Substitutions in a minibinder against allophanate hydrolase subunit 1

The target is allophanate hydrolase subunit 1 from Gallaecimonas.

Target sequence: MILTWSALGDRALVLTLEEADPAAQRQLHWLARQLAQSPALSEAVPGMGNLTLVLNSPLADIPALAQQALALWDKRPEAAPAGQLHKIKVRYQGPDLHQVAEYSGLTEQAVVERHAKATYEVAFIGFMPGFAYLTGMDKRLAMPRRAEPRVQVPAGAVAIAGQQTGLYPRQSPGGWQIIGYADTPLFDINQSPPALLQPGDQIQFEVSRD

Starting binder sequence: MDRRALRRRLRDYSRLFIRLSFVYRRIDELIEEARSSGNDDAVAFFEPFRFIVVILMEKVIDRIFNLYEAIRSQ

Backbone model:
Amino acid sequence: MILTWSALGDRALVLTLEEADPAAQRQLHWLARQLAQSPALSEAVPGMGNLTLVLNSPLADIPALAQQALALWDKRPEAAPAGQLHKIKVRYQGPDLHQVAEYSGLTEQAVVERHAKATYEVAFIGFMPGFAYLTGMDKRLAMPRRAEPRVQVPAGAVAIAGQQTGLYPRQSPGGWQIIGYADTPLFDINQSPPALLQPGDQIQFEVSRD
Amino acid sequence: MDRRALRRRLRDYSRLFIRLSFVYRRIDELIEEARSSGNDDAVAFFEPFRFIVVILMEKVIDRIFNLYEAIRSQ
């Protein structure tokens, strides 16, 4: 798999996969973990088919850093290690659950059962402090974003938009359809790393009655 | 749309998402600085802009996922 690079201003470097490939995406997560230790970088942030390296200084030699990253990519494991499995209890009492049921032509119970049954993978954690974008959602649950986004979505919200589900580890604005709330903290500033979920981790949801 | 065009669009939207993310972080920092200094007027001024940037990022990420899946399924 070919990995190319381009500068993004004077403070960032973007590494891009030539093809969309789940195995290569996991190798990109591996590369991010290796580069996160680099003293030249403040961050290594995976996206869909890309990795953004945020530089500590505008004086950094971007082409040299890119070549170092590409050299490390050439040493990638043939199969990147699986992430951790998280079992997360969810109270499926989100304000948009009935709208998801209505749109999909399912009962609320059927929405919950289908959502909780799947095994999800964390595709990436966004630049918006730890928003987890998950893959593996049942296609029957696909639904457009809200017409009127919320000013504040609470921490722990479990939500749907398009063909993805996601987790709000911290309070933020958002237009995703909220179907439930995780009962486990997803973000703790006293932890290292502070986000519970990491790219490549797996999630199984468990229905909680609380 | 052919594969080369899909990859180019995915690259363009991905770079847009990254730039919007930097804008989000800067606005978020300004809001937190204003809040910690008790400057409620500045908080009220910047919050609508943070809201707009988040909504734009959601629209862009939706397109990124759709393009990624279209490329992968070819």

All structures and outcomes here were computed, not measured.

1. V43T/I61E left predicted binding about unchanged. On helix 2, I61 had rested against target F124 and Y133. The glutamate hydrogen-bonded to the target's Y133 and W176 and formed a salt bridge with its R145, perhaps only offsetting the cost of burying a charge. Binder position 43 stayed off the interface. The starting sequence remained the template.

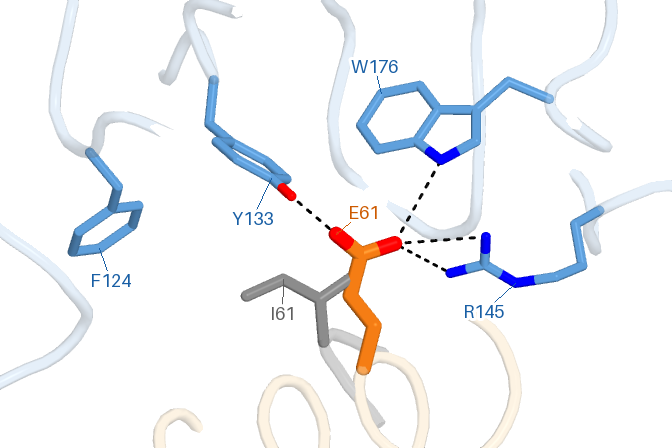
I61E near target F124, Y133, R145 and W176, with the old side chain gray, the new one orange and target residues blue. These views use one predicted model apiece and draw its polar contacts as dashes; a bond that most other predictions lack is treated as absent in the text.

2. With S14N/Y24F, the binder was predicted to hold the target about as firmly, so neither was kept. On helix 1, N14 added hydrogen bonds to target N50 and the M48 backbone, which serine had only grazed. F24 still met target M128, suggesting the tyrosine hydroxyl was dispensable.

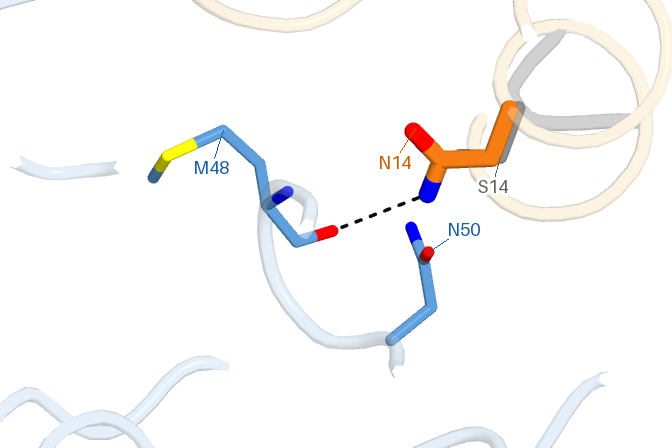
S14N beside target M48 and N50.

3. R11Y/I64M was predicted to make a poorer binder and was dropped. Y11 reached target T16, where arginine had made no lasting contact, and M64 touched target M48 as isoleucine had. Binder R72 lost target P22, but the contacts offered no clear explanation.

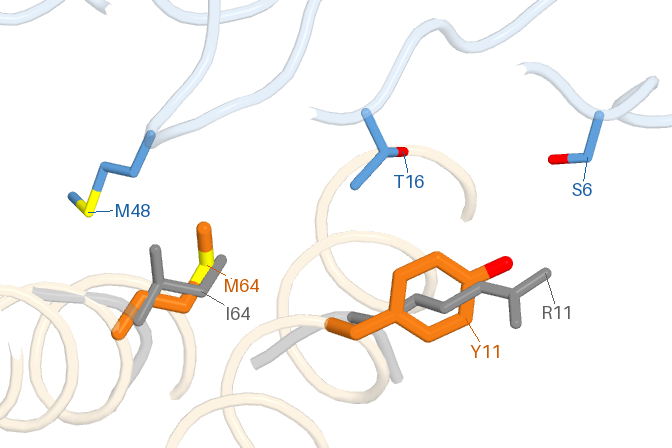
I64M and R11Y with target S6, T16 and M48.

4. The R19I/I61L/F65Y variant was modelled as on par with the template, which stayed. I19 still met target L8, and L61 kept target F124 and Y133. Y65 left the target's hydrophobic M48, F124 and Y133, lying against its Q163 and Q164, possibly a better setting for a hydroxyl.

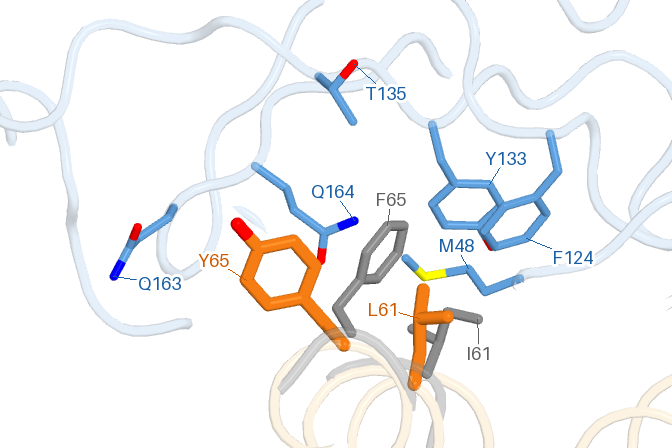
F65Y and I61L among target M48, F124, Y133, Q163 and Q164.

5. F17L/R25Y/R50I decreased predicted affinity and was discarded. On helix 1, R25 had formed a salt bridge with target E43. Tyrosine contacted target F127 and P129 but could not pair with that charge, a plausible cause of the decline. L17 gained target F127, while binder position 50 remained marginal.

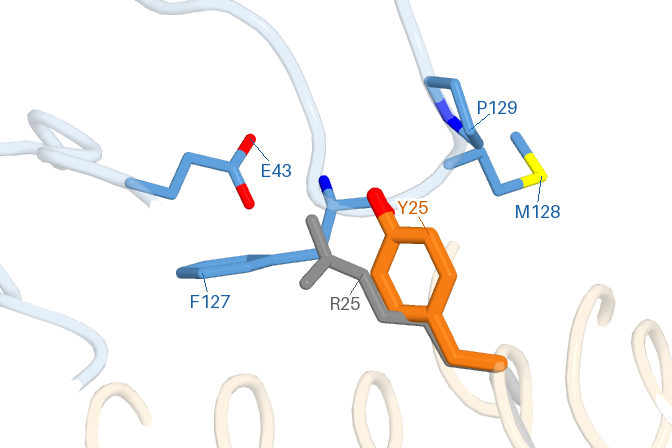
R25Y near target E43, F127 and P129.

6. Predicted binding after R19L/Y68Q was about the same, and the template stood. L19 kept target L8, so an aliphatic chain seemed sufficient there. Near the end of helix 2, Q68 retained target M48 but gave up tyrosine's contact with target A20 and its hydrogen bond to the D21 backbone.

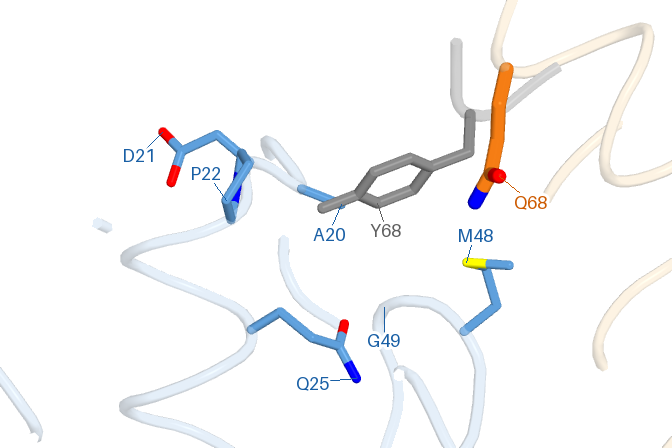
Y68Q near target A20, D21 and M48.

7. With R7Q/S21G/Y68W, the binder was predicted to hold the target more firmly, and this design became the template. The larger W68 ring spread across target A20, D21, P22, Q25 and M48. Q7 traded a salt bridge with target E19 for close contact and a hydrogen bond to the target's A20 backbone. G21 largely withdrew from target F127, which binder F17 now reached. Better coverage of the target loop around A20 may have helped, though no substitution was isolated.

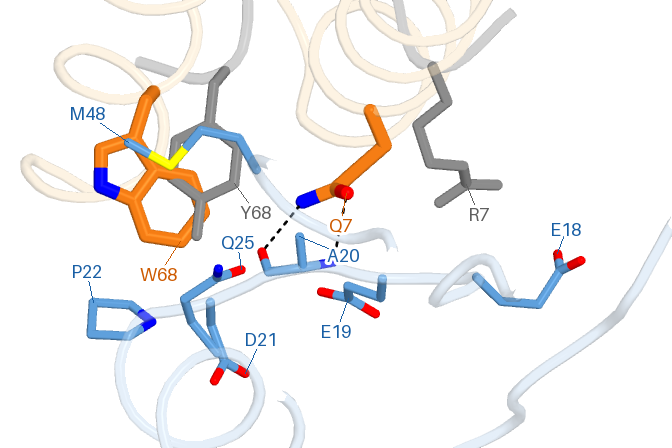
Y68W and R7Q with target E19, A20, D21, P22, Q25 and M48.

8. G21M/F65T was predicted to bind much like the new template and was not kept. M21 reached target V45 and F127, but binder F17, I18 and F22 lost that phenylalanine. The small T65 kept target F124 and Q164 while losing M48, Y133 and T135. Gains and losses may have cancelled.

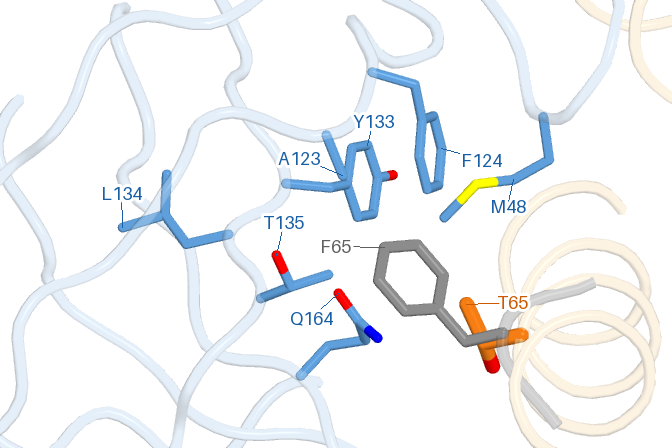
F65T among target M48, F124, Y133, T135 and Q164.

9. The R11M/I18W/R25S variant fell below the template in predicted binding and was dropped. M11 exchanged target T16 and a hydrogen bond to the E18 backbone for target V14 and N50. W18, perhaps too bulky, lost isoleucine's contacts with target V14 and F127. The short S25 reached neither target E43 nor F127. Any of these helix 1 losses could have mattered.

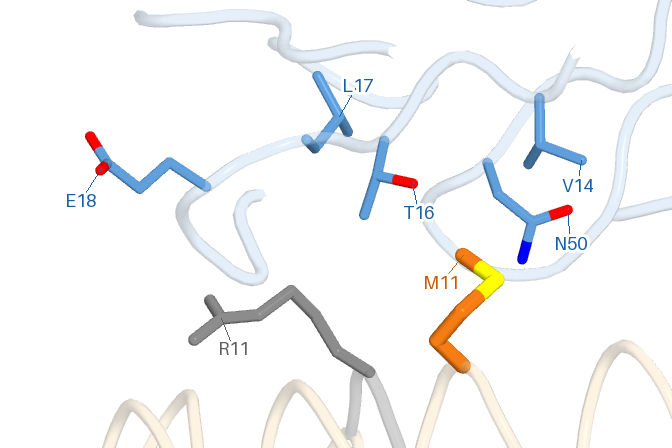
R11M near target V14, T16, E18 and N50.

10. E47R/R72A did not appreciably alter predicted affinity, so the template stayed. Binder position 47 lay off the interface with either charge. A72 still touched target P22, suggesting that this contact did not need a long side chain.

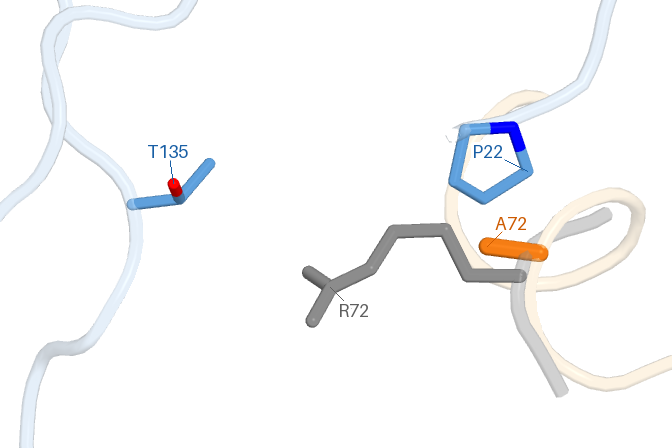
R72A with target P22 and T135.

11. Predicted binding after I18A/F65P was reduced, and both were discarded. A18 lost target V14 and F127, and neighbouring binder F22 lost target T52 and V54. P65 retained only target Q164. Since threonine had been tolerated at 65 alongside G21M, proline's tendency to disrupt helices or the gap left at 18 seemed likelier causes than the missing ring alone.

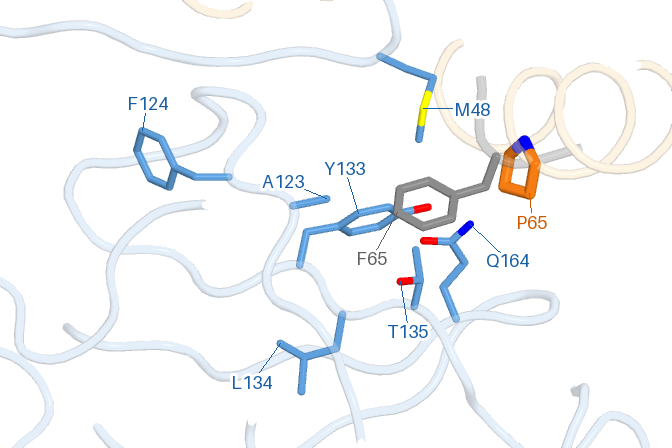
F65P among target M48, F124, Y133, T135 and Q164.

12. With L16I/E32D/A70G, the binder was expected to hold on about as firmly, and none was retained. The shorter D32 lost glutamate's salt bridge to target R170, while binder E58 gained one with target R145. Binder positions 16 and 70 made no lasting target contact before or after.

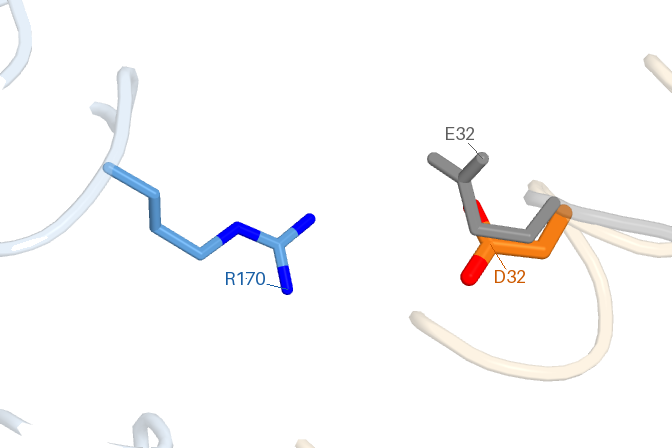
E32D and target R170.

13. I61E/R72A was predicted to make a better binder and became the template. In place of isoleucine's hydrophobic contacts with target F124 and Y133, E61 hydrogen-bonded to the target's Y133 and W176 and paired with its R145. Binder E58 also formed a salt bridge to that arginine, and A72 kept target P22. This polar network plausibly helped, but each substitution had appeared in a neutral design (1 and 10), so the gain may have depended on their pairing or the surrounding sequence.

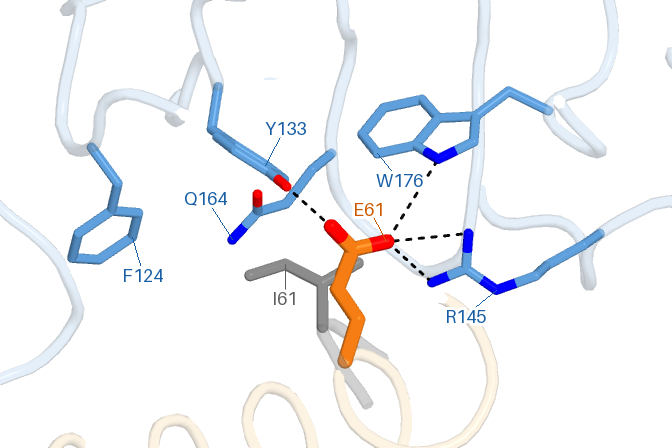
I61E among target F124, Y133, R145, Q164 and W176.

14. The Q7N/R25V/F65Y variant was modelled as worse than the template and was dropped. N7 kept the hydrogen bond to the target's A20 backbone, but V25 lost both the salt bridge to target E43 and the hydrogen bond to the F127 backbone. Y65 left target Y133 and W176 for Q163, and binder E61 lost its hydrogen bond to that tryptophan. Tyrosine had been tolerated in design 4, pointing to the loss of R25 or a poor fit beside E61.

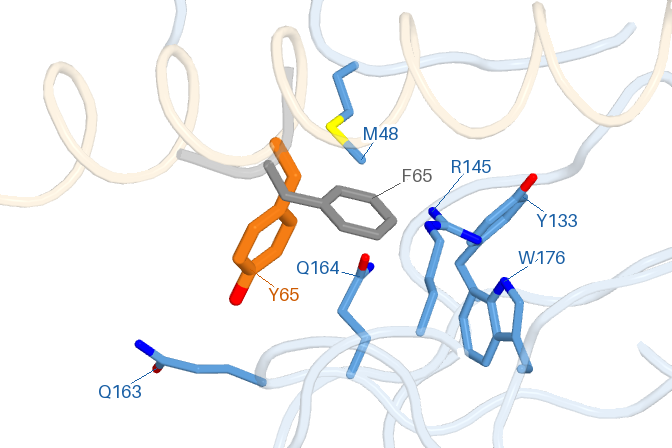
F65Y near target M48, Y133, Q163, Q164 and W176.

15. L10A/R25K/E69D lowered predicted affinity and was not kept. K25 preserved the salt bridge to target E43 but lacked arginine's hydrogen bond to the target's F127 backbone, hinting that charge alone was insufficient. Binder positions 10 and 69 only skimmed the target before and after, though binder F65 also lost target M48.

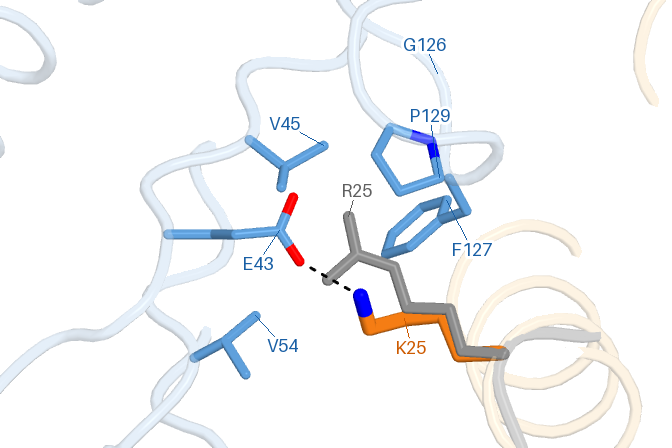
R25K near target E43, V45, F127 and P129.

16. Predicted binding after F51L/I55A was essentially unchanged, and the template stood. On helix 2, L51 kept target P149 and V151 but lost P173, which binder R50 picked up. A55 settled against target P149. This proline-rich patch appeared to accept smaller hydrophobic side chains.

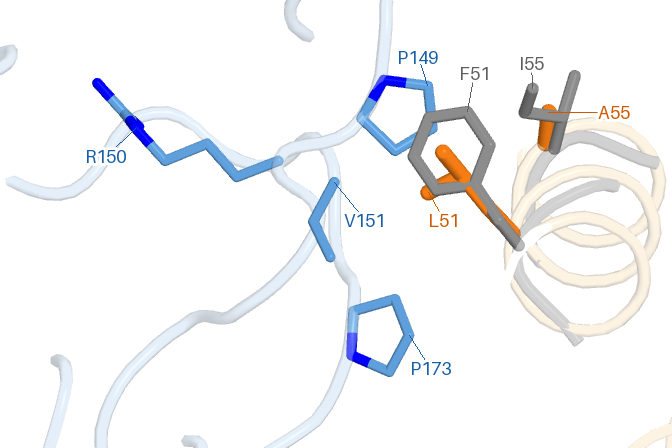
F51L and I55A with target P149, R150, V151 and P173.

The best design overall was design 13, carrying R7Q/S21G/I61E/Y68W/R72A. It was predicted to bind better than the start, with a confidently modelled interface.

Final binder sequence: MDRRALQRRLRDYSRLFIRLGFVYRRIDELIEEARSSGNDDAVAFFEPFRFIVVILMEKVEDRIFNLWEAIASQ

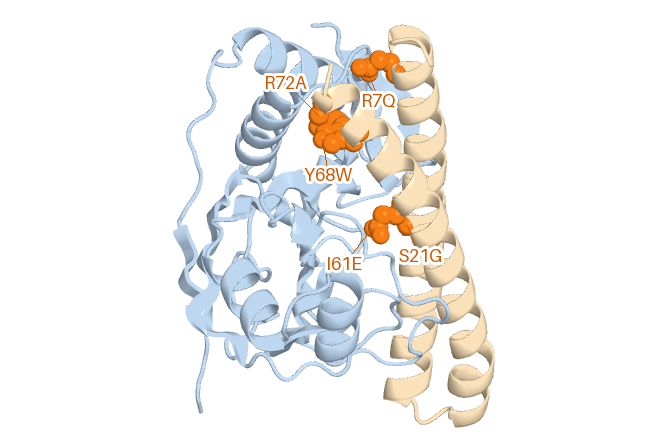
The final complex, with the target pale blue, the binder pale orange and side chains that differ from the start as orange spheres.

On helix 1, the predictions favored hydrophobic I18 and F22 against the target's strands and F127, with R25 linking target E43 to the F127 backbone. Q7 and R11 supplied hydrogen bonds to the target backbone at A20 and E18. Every design replacing R11, I18 or R25 fared worse, although always with other substitutions present.

On helix 2, the predictions favored acidic E58, E61 and D62 around target R145, with E61 also accepting hydrogen bonds from target Y133 and W176. They also favored a large aromatic, W68, over the target's A20 to Q25 stretch and M48. Binder positions 19, 24, 51, 55 and 72 looked more forgiving and accepted nonpolar replacements. The changes the predictions argued against were replacing R25, even with lysine, making position 18 much larger or smaller, and putting proline within the helix at 65.